Q: How can a small helical protein grip a surface that mixes greasy side chains, charges and exposed loop backbone? The target is a CENP-V/GFA domain-containing protein from Aspergillaceae, possibly one domain of it.

Target sequence: MSTPDVVTGSCLCQKVRYKVTGCPRTTIICHCDSCRKSTGSAFMANGFYLKNQLQVLAGEDALRVYHDKSTGSGKPLSRSFCSNCGSPLFISSESIDPTAVTVTSGTMDLGPAKSEWEPKMEVFCARRREWLVPVEGTEKHDALM

Starting 63-residue minibinder: GRIARMLNEPLRESPNSQYFLHLYFYLIRLLEEGKSEEEVAREARRFIEEYLRKQREERRRRQ

Predicted complex (target, then binder):
Amino acid sequence: MSTPDVVTGSCLCQKVRYKVTGCPRTTIICHCDSCRKSTGSAFMANGFYLKNQLQVLAGEDALRVYHDKSTGSGKPLSRSFCSNCGSPLFISSESIDPTAVTVTSGTMDLGPAKSEWEPKMEVFCARRREWLVPVEGTEKHDALM
Amino acid sequence: GRIARMLNEPLRESPNSQYFLHLYFYLIRLLEEGKSEEEVAREARRFIEEYLRKQREERRRRQ
Repeated sequence: MSTPDVVTGSCLCQKVRYKVTGCPRTTIICHCDSCRKSTGSAFMANGFYLKNQLQVLAGEDALRVYHDKSTGSGKPLSRSFCSNCGSPLFISSESIDPTAVTVTSGTMDLGPAKSEWEPKMEVFCARRREWLVPVEGTEKHDALM
Repeated sequence: GRIARMLNEPLRESPNSQYFLHLYFYLIRLLEEGKSEEEVAREARRFIEEYLRKQREERRRRQ
């Protein structure tokens, strides 16, 4: 009988700590502009979860939400980050599916061993920086799918 | 699948993949909960039409 996988994570300053239980729906590297700007990186790596898989263990009072209206839809995304150190942690959209959350994989406490946290998909590959080599083994899409 | 194809057209000029990722998996969850494909397609069209309308409005304002 298997035990559900548990992965802990935290922001840079450790004020916000969380855990996720079980497998994500999928794991994604996204090359779109918003993902690059929100992380200050060439891409965002993340897992797509149900909110009931996520538990904030500490530092709820340090979480702040940026209501990202740049979606083009008139409906914002909620981008949760640590107010002390800036680490981006969670992305949700209450107006679409209040049960879903994206969790940044860079904030997870992952060891060097291969895990289910390896990316399964690369999306917006048409926008990948030219100096990056595509990740081997991912399902690749120029846009979303 | 059909839902992915419906979403890809508006993505040509969208810089925000997280909005469409949340929408895609929401629509897939509706199918998994027993909604018919036609019900889910109607929901997808509603989101897509609103998105495209807002994009056209934004472009007109920038001109």

A: It must cover nonpolar patches without stranding polar groups away from water or a partner. Every structure and outcome here is computed, not measured. Each mutant is compared with the parent sequence, the best design so far.

Q: Does I28→L leave affinity intact?

A: Yes, predicted affinity holds, and the parent sequence stays. In binder helix 2, isoleucine grazes target R25, while leucine rests against it without evident benefit.

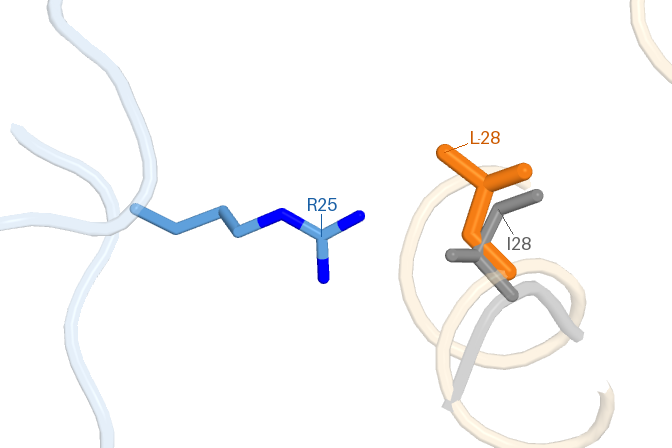
I28→L beside target R25, with the old side chain gray, the new one orange and target residues blue. These views use one predicted model apiece and draw its polar contacts as dashes; the text goes by what most predictions agree on, which may be fewer bonds.

Q: Does E58→K weaken or strengthen the association?

A: Neither, in the model, so E58 stays. This helix 3 position makes no lasting target contact with either charge.

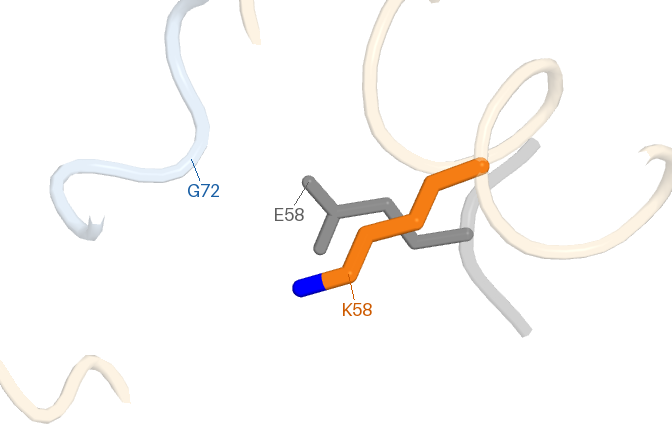
E58→K with target G72.

Q: What should Y26→V do to target engagement?

A: Weaker engagement is predicted. The helix 2 tyrosine lies against target I96 and D97, which valine may be too short to reach. The mutant cannot be placed reliably, so that explanation is tentative.

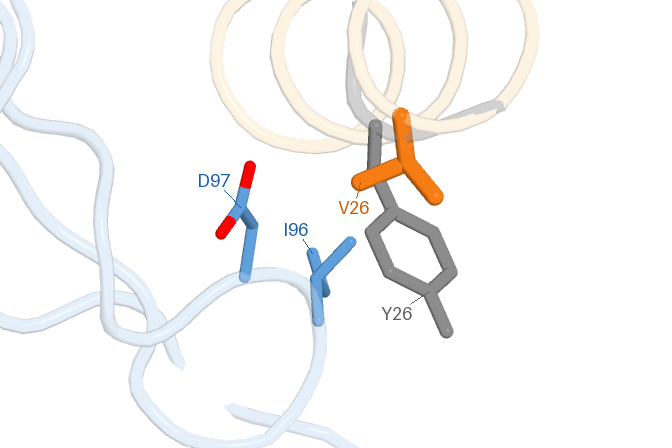
Y26→V with target I96 and D97.

Q: Would N16→M/I28→P raise or lower binding?

A: Lower it sharply, by prediction, leaving the pose uncertain. Binder loop residue N16 had touched target S34 and T71 and hydrogen-bonded to target D68. Methionine cannot replace that bond, and proline may disrupt helix 2, but this pair cannot apportion the blame.

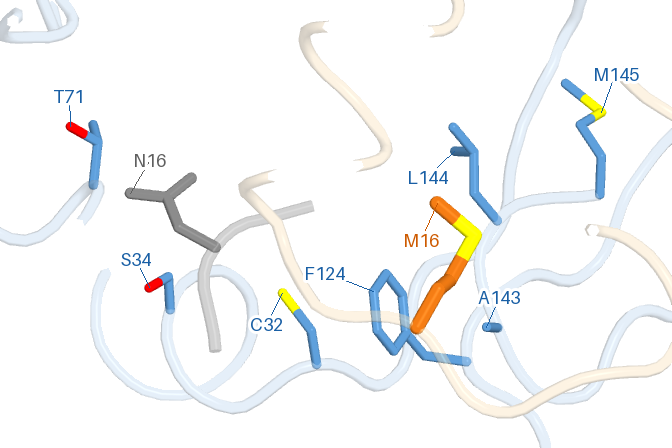
N16→M laid onto the parent's pose, with target residues including S34 and T71.

Q: Does K54→H make the binder stick better?

A: Yes, predicted binding improves, and H54 enters the parent sequence. The helix 3 lysine touched only target S73, whereas histidine covers target G72, S73 and G74. A flat ring plausibly suits the backbone that these glycines leave exposed.

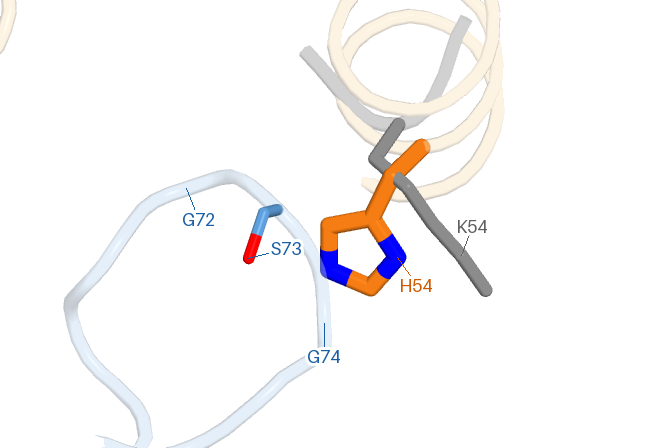
K54→H with target G72, S73 and G74.

Q: Does affinity survive F25→S?

A: No, predicted affinity drops. From helix 2, phenylalanine spans target R25, T26, F48 and M145, of which serine keeps only F48. A small polar group probably leaves too much of this patch uncovered.

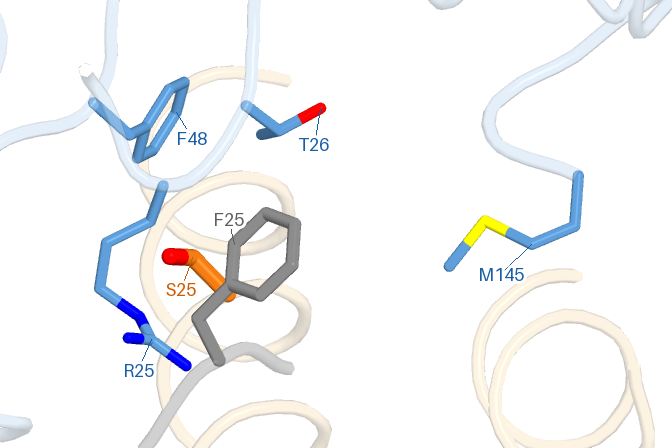
F25→S with target R25, T26, F48 and M145.

Q: Does L11→A loosen or tighten the association?

A: It is predicted to tighten it, and is carried forward. In the current parent, this helix 1 leucine has no consistent target contact. Alanine meets target L144, and the backbone of binder R12 gains a hydrogen bond to target R127. Less bulk may let the helix settle closer.

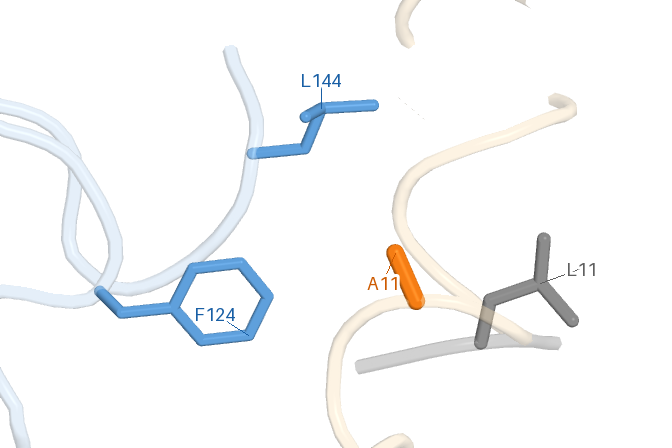
L11→A with target F124 and L144.

Q: Predict the consequence of L21→I.

A: Stronger engagement is expected, and I21 joins the parent sequence. This helix 2 position keeps target I28 and trades target L144 for F48 and M145, while binder N8 picks up the L144 contact. Branching nearer the backbone seems to fit this hydrophobic patch better.

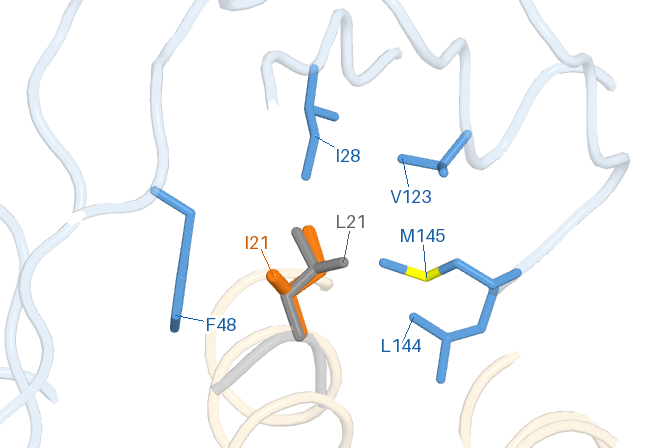
L21→I with target I28, F48, L144 and M145.

Q: Relative to that parent, would P15→Q/H22→N raise or lower binding?

A: Lower it, the prediction says. In the binder's loop, glutamine preserves proline's contacts with target D33 and S34. In helix 2, histidine's packing against target F48, S92, A100 and V101 and its hydrogen bond to target T102 give way to contact with target S93 alone. That points to H22→N, though neither mutation is isolated.

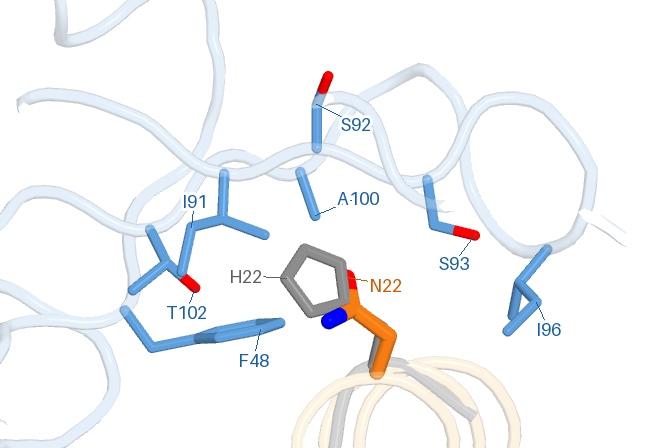
H22→N with target residues including F48, S92, S93 and T102.

Q: Does L23→A improve the grip?

A: No, modelled binding worsens. The helix 2 leucine rests on target I96, which alanine scarcely reaches, and binder Y26 loses it too. That nonpolar side chain apparently needs more cover.

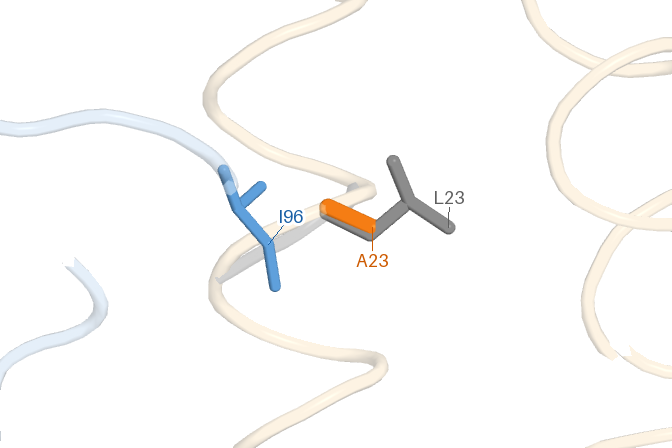
L23→A with target I96.

Q: Is affinity preserved with A4→L?

A: No, computed affinity falls. The helix 1 alanine only brushes target M145, while leucine contacts target L144 and M145. However, binder H54 loses its hydrogen bond to the backbone of target G72. Added bulk may shift the binder, so more local contact need not help.

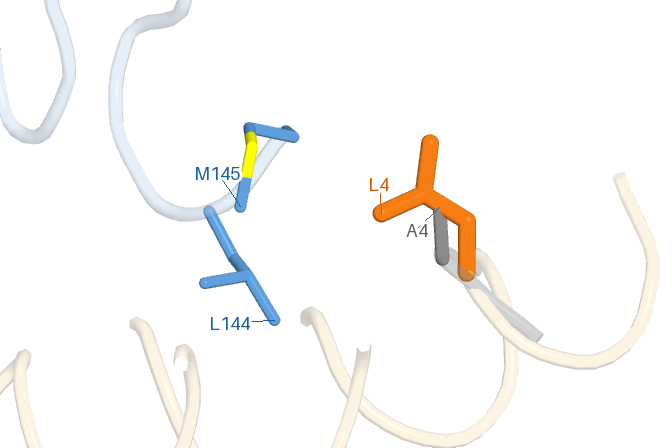
A4→L with target L144 and M145.

Q: Does I28→P alone weaken or strengthen the association?

A: It greatly weakens the predicted association. Isoleucine's light contact with target R25 disappears, along with binder E32's salt bridge to that arginine and binder H54's bond to target G72. Since leucine is tolerated here, the likely cause is helix distortion, as proline lacks a backbone amide hydrogen. This could also account for the earlier double mutant.

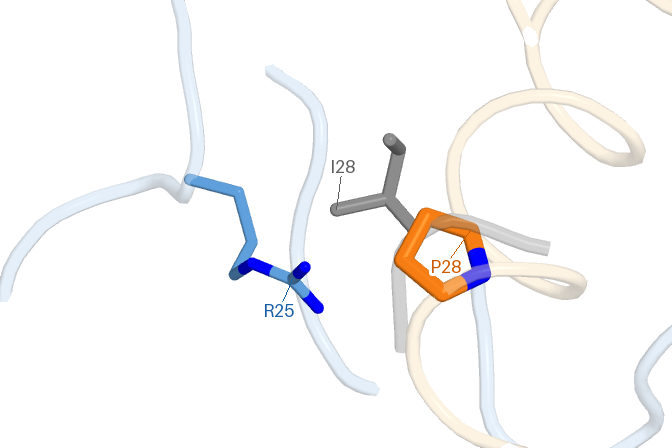
I28→P with target R25.

Q: What follows from Q18→H?

A: Weaker engagement is expected. The helix 2 glutamine touches target I91 and hydrogen-bonds to target T102. Histidine touches both but bonds to target N46 instead. The rigid ring may fit less comfortably than a flexible amide.

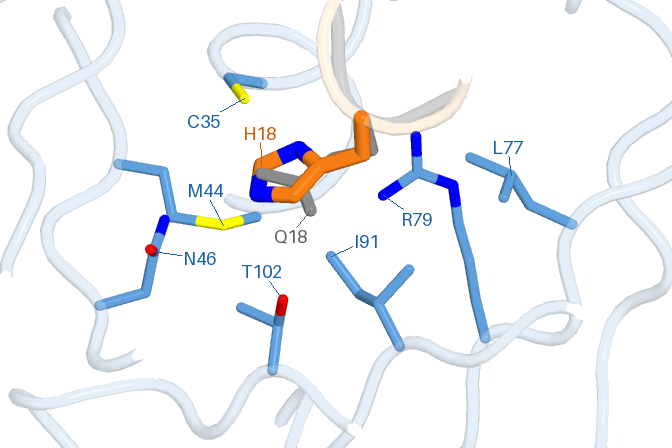
Q18→H with target residues including N46, I91 and T102.

Q: Would binding rise or fall with R12→D?

A: It is predicted to fall. Aspartate in helix 1 touches target A143, but binder positions 12 and 14 both lose backbone hydrogen bonds to target R127. The effect may therefore involve backbone placement as well as charge.

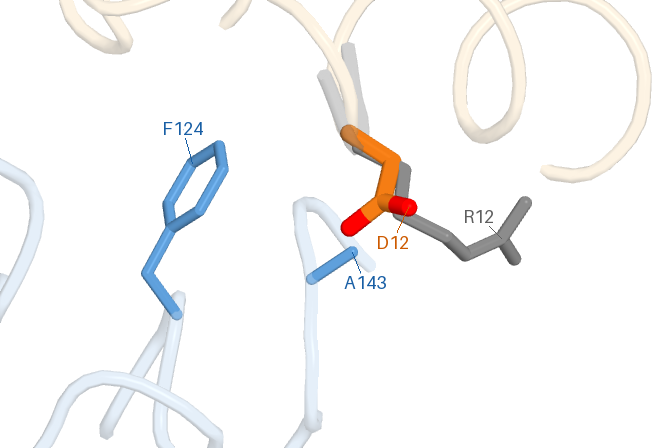
R12→D with target F124 and A143.

Q: Does F47→L help the binder stick?

A: No, predicted binding is worse. The helix 3 phenylalanine skims target S95 and I96. Leucine makes no stable contact, and binder H54 stops packing against target G72. The ring might brace the binder's helices, but such faint contacts explain little.

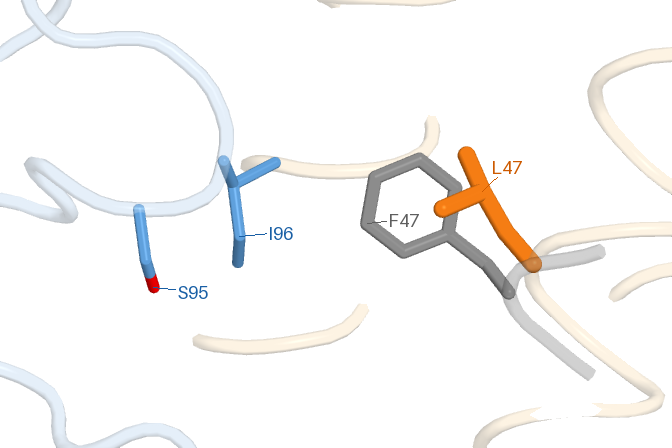
F47→L with target S95 and I96.

Q: Does F25→L/R29→T leave affinity intact?

A: No, modelled affinity declines. Both sit in helix 2. Leucine keeps target T26 and F48 but loses target M145, and threonine replaces a salt bridge to target D97 with a hydrogen bond to target R25. Binder Q18 and H22 also lose some contacts. Either mutation could be responsible.

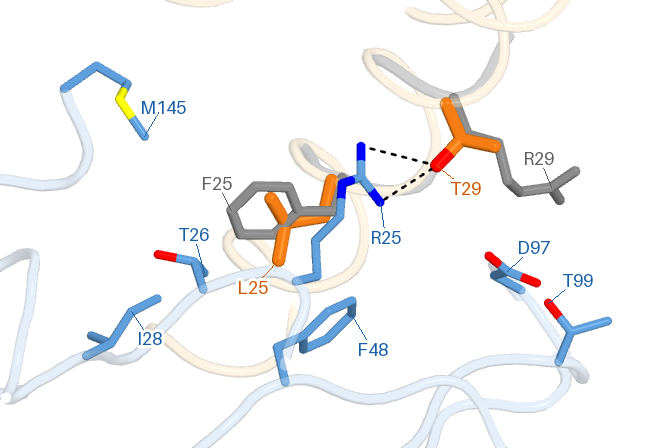
F25→L/R29→T with target residues including R25, F48, D97 and M145.

Q: Does S17→G/F47→Y weaken or strengthen the association?

A: It strengthens it in the model, and both mutations are kept. In helix 2, serine's packing against target C32 and F124 fades to a light touch with glycine, while tyrosine skims target S95 and I96 as phenylalanine did. Binder A11 gains target F124, and binder P15 gains a backbone hydrogen bond to target D33, although binder Q18 and H54 lose bonds to target T102 and G72, respectively. Glycine may let the neighbouring loop reseat, but neither mutation can take sole credit.

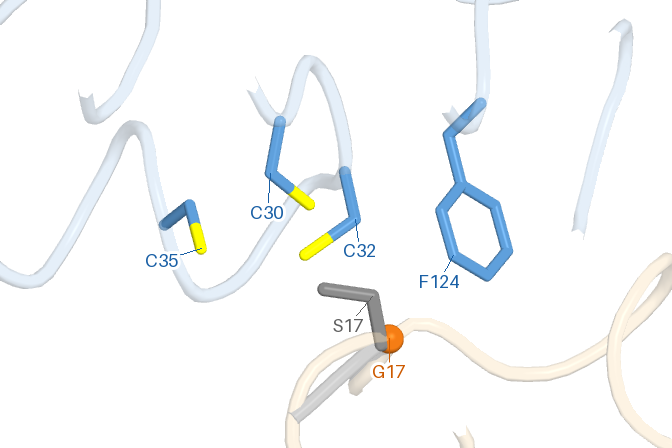
S17→G with target C30, C32, C35 and F124.

Q: Predict the effect of R45→E on engagement.

A: Little change is expected, so R45 stays. Neither side chain holds onto the target from this helix 3 position.

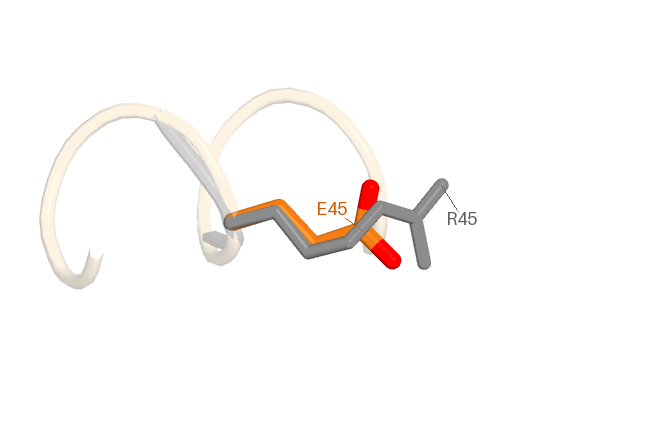
R45→E, with no target residue near enough to draw.

Q: Would S14→E/Y19→I raise or lower binding?

A: Neither, by prediction, so the parent sequence stands. In the binder's loop, glutamate keeps the backbone bond to target R127, touches target T71 and hydrogen-bonds to target G72. In helix 2, isoleucine keeps target T71, L77 and I96 but loses S73. Gains and losses may cancel.

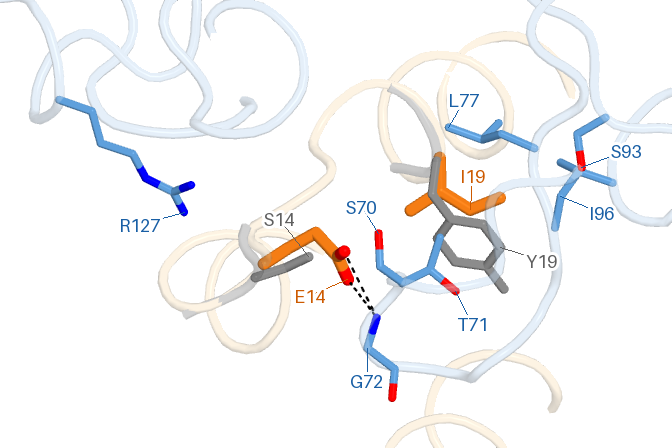
S14→E/Y19→I with target residues including T71, G72, L77 and I96.

Q: Which design is best overall?

A: The one carrying L11→A/S17→G/L21→I/F47→Y/K54→H. It is predicted to bind far better than the start, with a confidently modelled interface.

Its sequence: GRIARMLNEPARESPNGQYFIHLYFYLIRLLEEGKSEEEVAREARRYIEEYLRHQREERRRRQ

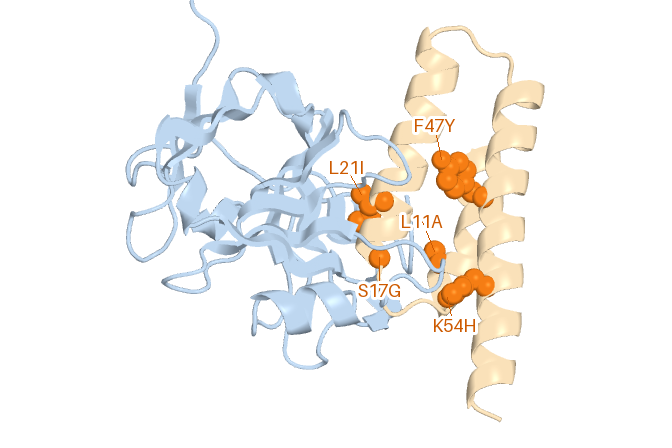
The final complex, with the target pale blue, the binder pale orange and side chains that differ from the start as orange spheres.

Q: What does this target want from a binder?

A: The predictions favor an unbroken helix 2 with well-fitted nonpolar side chains: I21 and F25 against target F48 and M145, and L23 and Y26 over target I96. They favor glutamine at binder position 18. Binder H22 bonds to target T102 and binder R29 pairs with target D97, though support for each comes from a double mutant.

Around that core, they favor alanines at binder positions 4 and 11, histidine at 54 against the target's glycine-rich loop, and backbone bonds to target S34 and R127. Binder G17 and Y47 are favored as a pair. In the binder, they argue against proline at 28, aspartate at 12, leucine at 47, and shrinking the side chains at 23, 25 or 26.